Student: The target is a DNA-binding MarR family transcriptional regulator from Propionibacteriales: MSTREVVQQSTKDLHAPNLRSTPGLASALRPSILRLARRLRQMRDESAELNSNQLSAMSVLFNHGDQLMGELAEREKVRPPSMTRIVNDLEEGGYVTRQPGPHDKRQSLVSLTDRGRDMIIANRRRRDSWLAVRLAELTPAERDILRQAVPILEKVNHA

The starting design is a 71-residue minibinder: SGAIREKLDKEILKLFGDAVEKILAKKRAGDPSAERKAEGMIEVDEYFKARSDSSTFKARLQDLIDQLRNQ

How does it sit?

Tutor: Every structure and binding outcome here is computed rather than measured. On the binder's first helix, Ile4, Leu8, Ile12 and Leu15 lie along a helical stretch of the target from Asp118 to Val133, while Lys7 and Glu11 form salt bridges with target Asp45 and Arg126. On its second helix, Met41, Val44 and Phe48 cover target Ser129, Ala132 and Val133, and Arg36 reaches the loop beyond. This design is our reference until a mutant improves on it.

Student: Suppose R36E/R51K is introduced. What happens to binding?

Tutor: It is predicted to weaken. Binder Arg36 hydrogen-bonds to the backbone of target Glu137 and Leu138, whereas Glu36 just rests against target Pro140. Binder Lys51, also on helix 2, gains a backbone hydrogen bond to target Arg125. An acid near target Glu137 may be unwelcome, but neither substitution is tested alone.

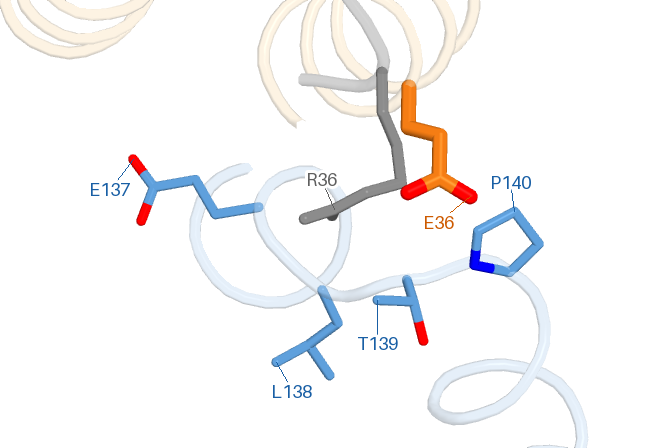
R36E beside target Glu137 to Pro140, with the old side chain gray, the new one orange and target residues blue. Only one of the repeated predictions is pictured each time, with dashes for its possible hydrogen bonds; the description keeps to bonds found in a majority of the models.

Student: How would you categorise I12V/L15F?

Tutor: As strongly affinity-reducing, in the prediction. In the reference, binder Ile12 touches target Ser129, and Leu15 fits against target Ser129, Trp130 and Val133. The mutant cannot be placed reliably, so a misfit from shrinking one side chain and enlarging its neighbour is only a guess.

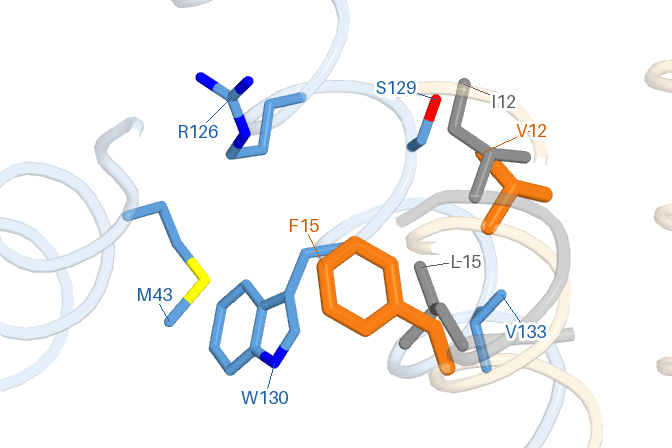
I12V/L15F with target Ser129, Trp130 and Val133.

Student: Is S1H/F48I going to bind worse?

Tutor: Yes, far worse, as modelled. Ser1, at the binder's tip, has a backbone hydrogen bond to target Asp118, and binder Phe48 covers target Ser129 and Val133. Isoleucine may not replace that broad ring, but there is no trustworthy arrangement of the mutant to check.

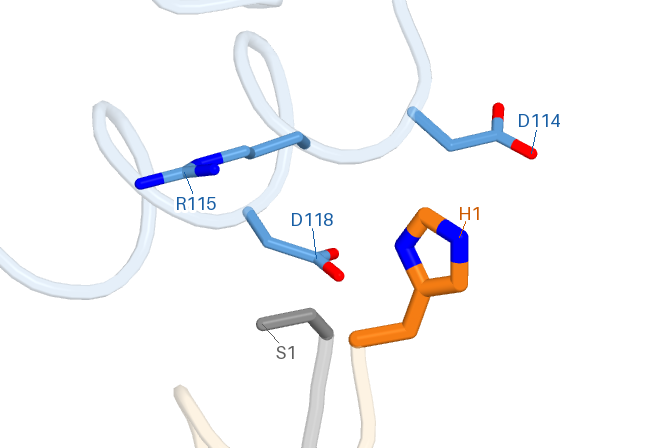
S1H with target Asp114, Arg115 and Asp118.

Student: After L8G/R36H, does binding go down?

Tutor: Yes, predicted binding goes down. Binder Leu8 contacts target Ala122, Arg125 and Arg126, while Gly8 only grazes Arg125. Binder His36 stays against target Thr139 but lacks the arginine's hydrogen bonds. Glycine tends to destabilise helices, which could be the cost here.

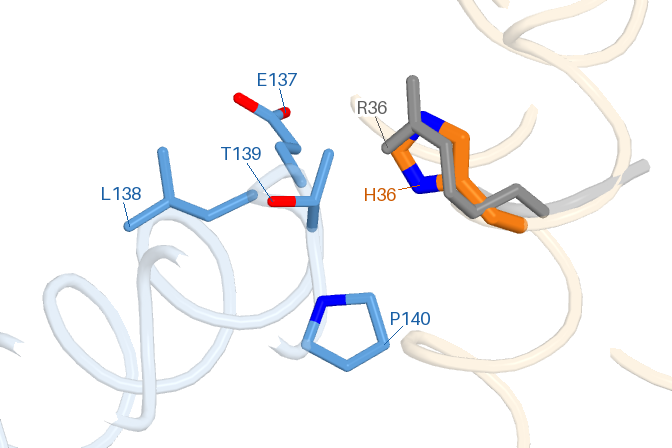
R36H with target Glu137 to Pro140.

Student: What's the binding outcome of L15Y?

Tutor: A predicted reduction. Binder Tyr15 keeps target Trp130 but trades Ser129 and Val133 for Met43 and Arg126, and binder Lys7 loses its hydrogen bond to target Ser47. The longer, more polar ring seems to fit poorly where leucine sits.

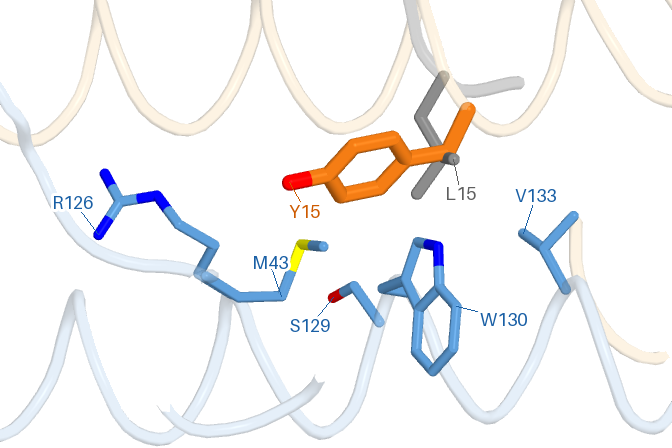
L15Y with target Met43, Arg126, Ser129, Trp130 and Val133.

Student: Suppose the binder carries L8A/R51T. What happens?

Tutor: Binding is expected to improve, and this becomes the reference. Binder Ala8 keeps only target Ala122. Where binder Arg51 hardly reaches target Arg125, Thr51 lies against it and hydrogen-bonds through both backbone and side chain. That arginine also gains a salt bridge with binder Asp9 and contact with binder Ile12. Together, the substitutions may give it more room and less positive charge nearby.

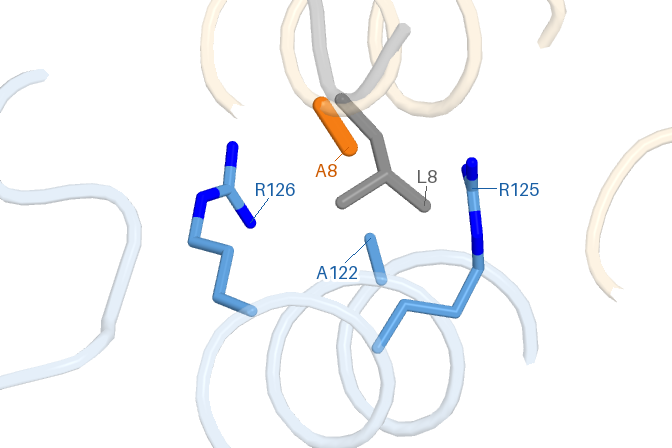
L8A with target Ala122, Arg125 and Arg126.

Student: Is I12F affinity-enhancing, affinity-reducing or neutral?

Tutor: Sharply affinity-reducing, by prediction. Binder Ile12 now nestles against target Arg125 and Ser129, and with phenylalanine no dependable binding position emerges. The ring is plausibly too bulky for that space.

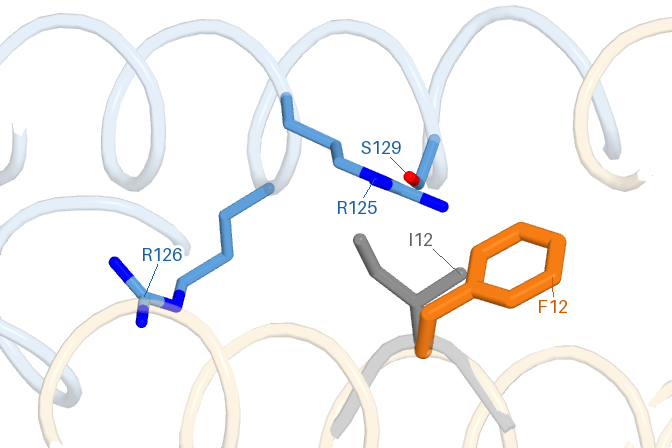
I12F with target Arg125, Arg126 and Ser129.

Student: Will S1Y/M41L bind worse?

Tutor: No, it is predicted to bind about equally, so the reference stays. Binder Tyr1 leans on target Arg115 and Asp118, which the serine only skims in this reference. Binder Leu41 keeps methionine's contact with target Val133 but loses Ala136, and binder Glu43 loses a salt bridge to target Arg143. Gains and losses may cancel.

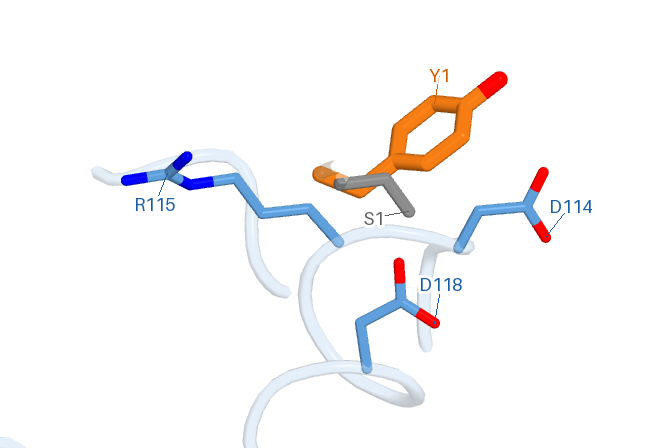
S1Y with target Asp114, Arg115 and Asp118.

Student: Does binding drop after K37Q?

Tutor: No, computed binding goes up instead, and K37Q joins the reference. On binder helix 2, Lys37 only brushes target Ala136 and Glu137, whereas Gln37 settles against Glu137. Binder Phe16 and Ala19 gain contact with target Ser129 and Val133 respectively, although binder Glu43 loses its salt bridge. The neutral amide may let both helices seat more snugly.

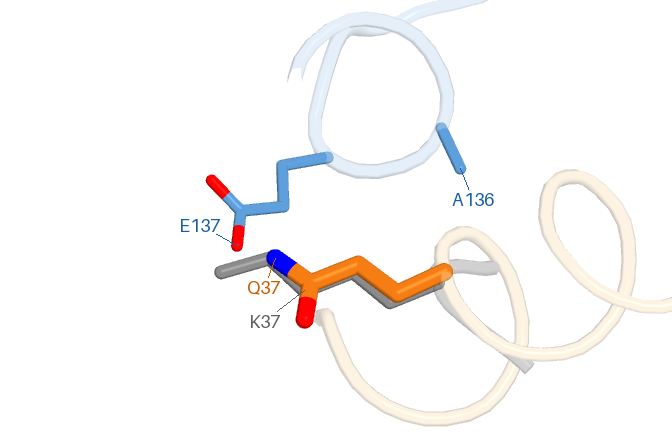
K37Q with target Ala136 and Glu137.

Student: What's the outcome of R5N/T51L?

Tutor: A reduction in modelled binding. On binder helix 1, Arg5 forms a salt bridge with target Asp118, which the shorter, neutral Asn5 scarcely reaches. Binder Leu51 keeps the backbone hydrogen bond to target Arg125 but has no hydroxyl for the side-chain one. Either polar loss could matter.

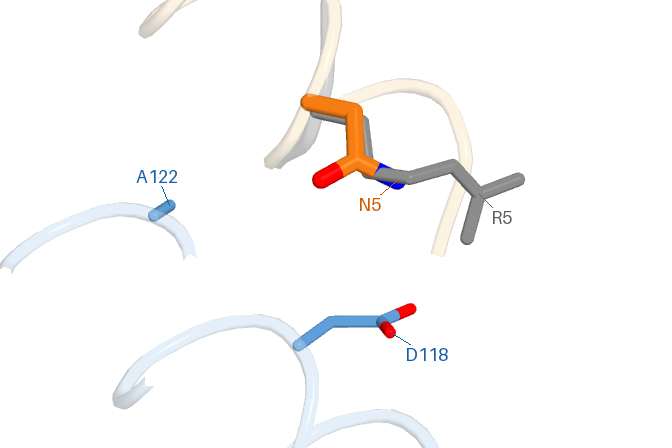
R5N with target Asp118 and Ala122.

Student: Suppose S55P is introduced. What then?

Tutor: Binding is expected to weaken. Neither serine nor proline at this spot on binder helix 3 has a lasting target contact, so direct contacts do not explain it. Proline may distort the helix, and binder Ala19 does lose touch with target Val133.

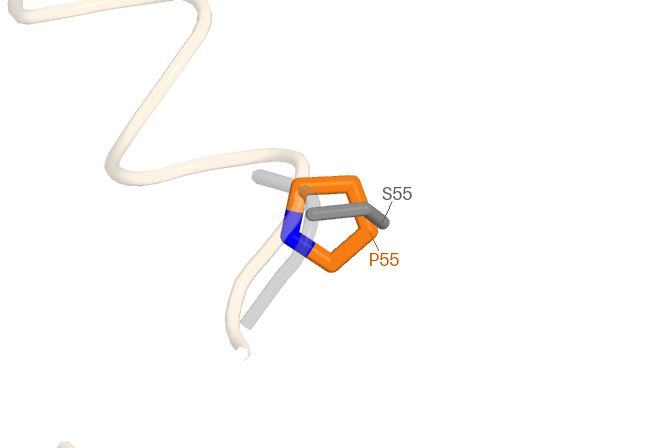
S55P, with no target residue near enough to be drawn.

Student: Which category does E11R fall into?

Tutor: Strongly affinity-reducing, as computed. Binder Glu11 pairs with target Arg126, and the mutant has no convincing placement. Reversing the charge probably turns that attraction into repulsion.

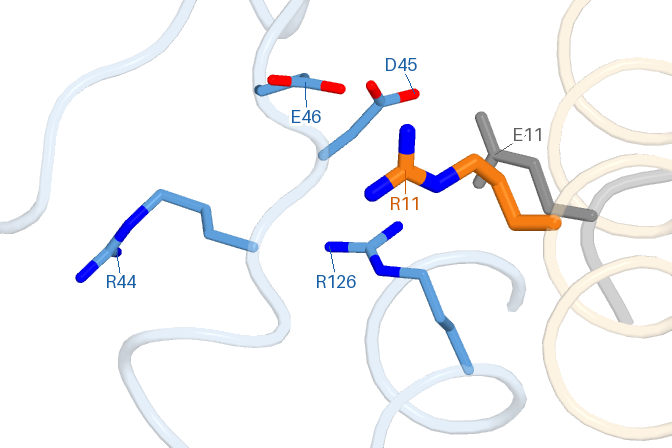
E11R with target Arg44, Asp45, Glu46 and Arg126.

Student: Is A8K/V44Q going to bind worse?

Tutor: Yes, the prediction is much worse. Binder Ala8 faces target Ala122, and binder Val44 lightly touches target Ala132. The mutant's position is too uncertain to give new contacts, but longer polar side chains may crowd these close approaches.

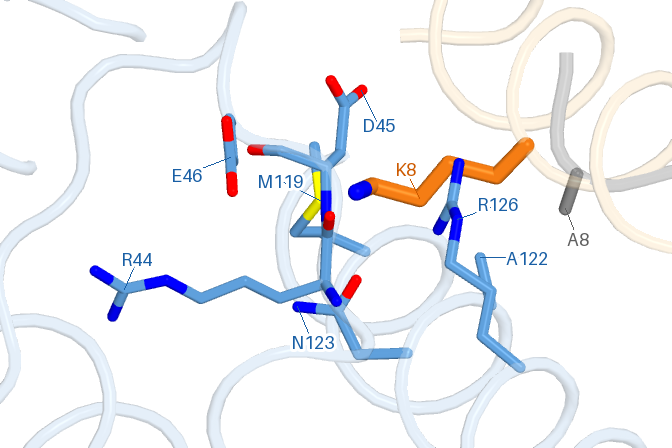
A8K laid onto the reference's pose, with target Met119, Ala122, Asn123 and Arg126.

Student: After R36H/G40A, does binding go down?

Tutor: No, it is predicted to rise, making this the reference. Binder His36 gives up the arginine's contacts with target Glu137 and Thr139 to rest on Pro140, while binder Gln37 gains a hydrogen bond to the Glu137 backbone. Binder Ala40 meets target Ala136, which glycine hardly touches. Its methyl may fill a gap and steady helix 2. R36H also appears in the unfavoured L8G/R36H, so its own effect is unresolved.

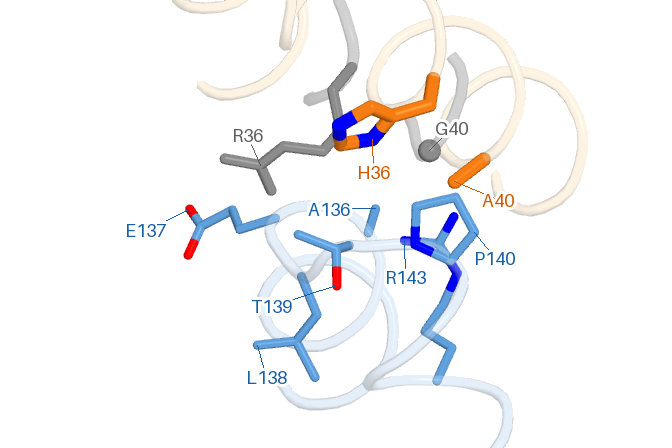
R36H/G40A with target Ala136 to Pro140 and Arg143.

Student: What does I4E/K7E do to binding?

Tutor: It brings a large predicted reduction. Binder Ile4 lies against target Arg115, Asp118 and Met119. Glu4 gains a salt bridge to that arginine but sits near the like charge of target Asp45. Binder Glu7 loses lysine's salt bridge to that aspartate and its hydrogen bond to target Ser47. This corner appears to disfavour added acid.

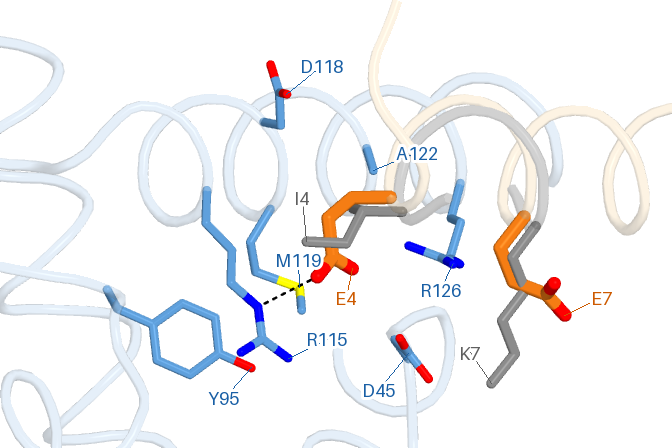
I4E/K7E with target Asp45, Arg115, Asp118, Met119 and Arg126.

Student: Suppose the substitutions are I12D/F16L. What follows?

Tutor: Binding is expected to weaken greatly. Binder Asp12 replaces isoleucine's packing with a salt bridge to target Arg125 and a hydrogen bond to target Ser129. Binder Leu16 loses phenylalanine's hold on target Ser129 and Val133. The new polar bonds apparently cannot repay the lost nonpolar contact.

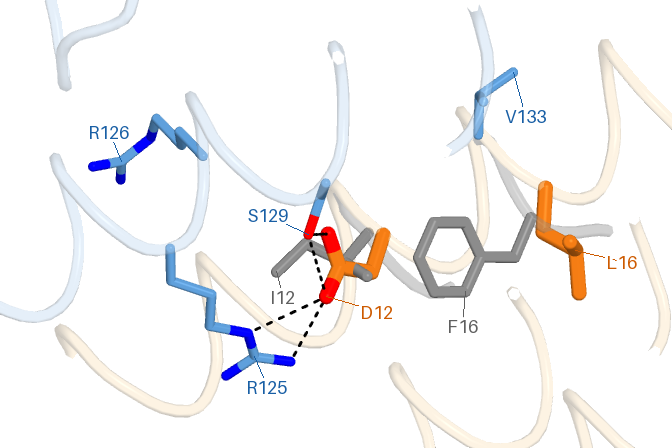
I12D/F16L with target Arg125, Arg126, Ser129 and Val133.

Student: How would you categorise S1E/A8E?

Tutor: Heavily affinity-reducing, as modelled. Binder Glu1 loses serine's backbone hydrogen bond to target Asp118. Binder Glu8 keeps alanine's contact with target Ala122 but loses Arg126 and forms no salt bridge. Binder Ile4 and Lys7 also lose packing, suggesting that the start of helix 1 is disturbed.

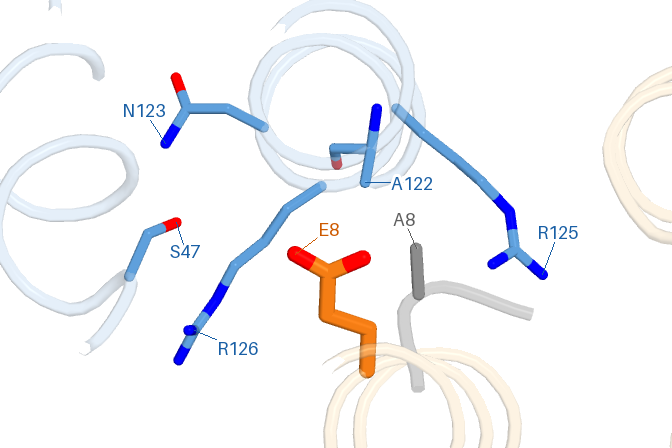
A8E with target Ala122, Arg125 and Arg126.

Student: Which design is best overall?

Tutor: The one carrying L8A/R36H/K37Q/G40A/R51T, which has a confidently modelled interface and is predicted to bind far better than the start: SGAIREKADKEILKLFGDAVEKILAKKRAGDPSAEHQAEAMIEVDEYFKATSDSSTFKARLQDLIDQLRNQ

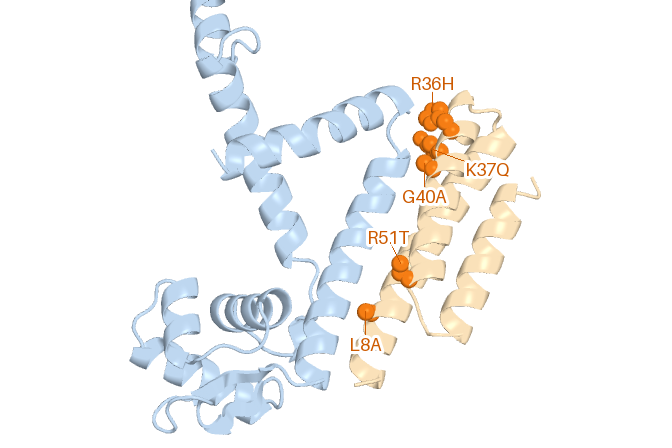
The final complex, with the target pale blue, the binder pale orange and side chains that differ from the start as orange spheres.

Student: So what does this target want from a binder?

Tutor: The predictions favour a closely fitted nonpolar face along target Arg125 to Val133, built from binder Ile12, Leu15, Phe16 and Phe48. They favour small alanines at binder positions 8 and 40, opposite target Ala122 and Ala136. Around these go matched charges, with binder Arg5, Lys7 and Glu11 meeting target Asp118, Asp45 and Arg126, and neutral polar side chains, with binder Thr51 at target Arg125 and binder Gln37 at target Glu137.

In the binder, they disfavour aromatic rings at 12 and 15, a positive charge at 11 and proline at 55. Acids at 4, 7 and 12, and glycine or long charged residues at 8, also look best avoided, though that advice, like much of the favoured pattern, rests on paired substitutions and is less certain.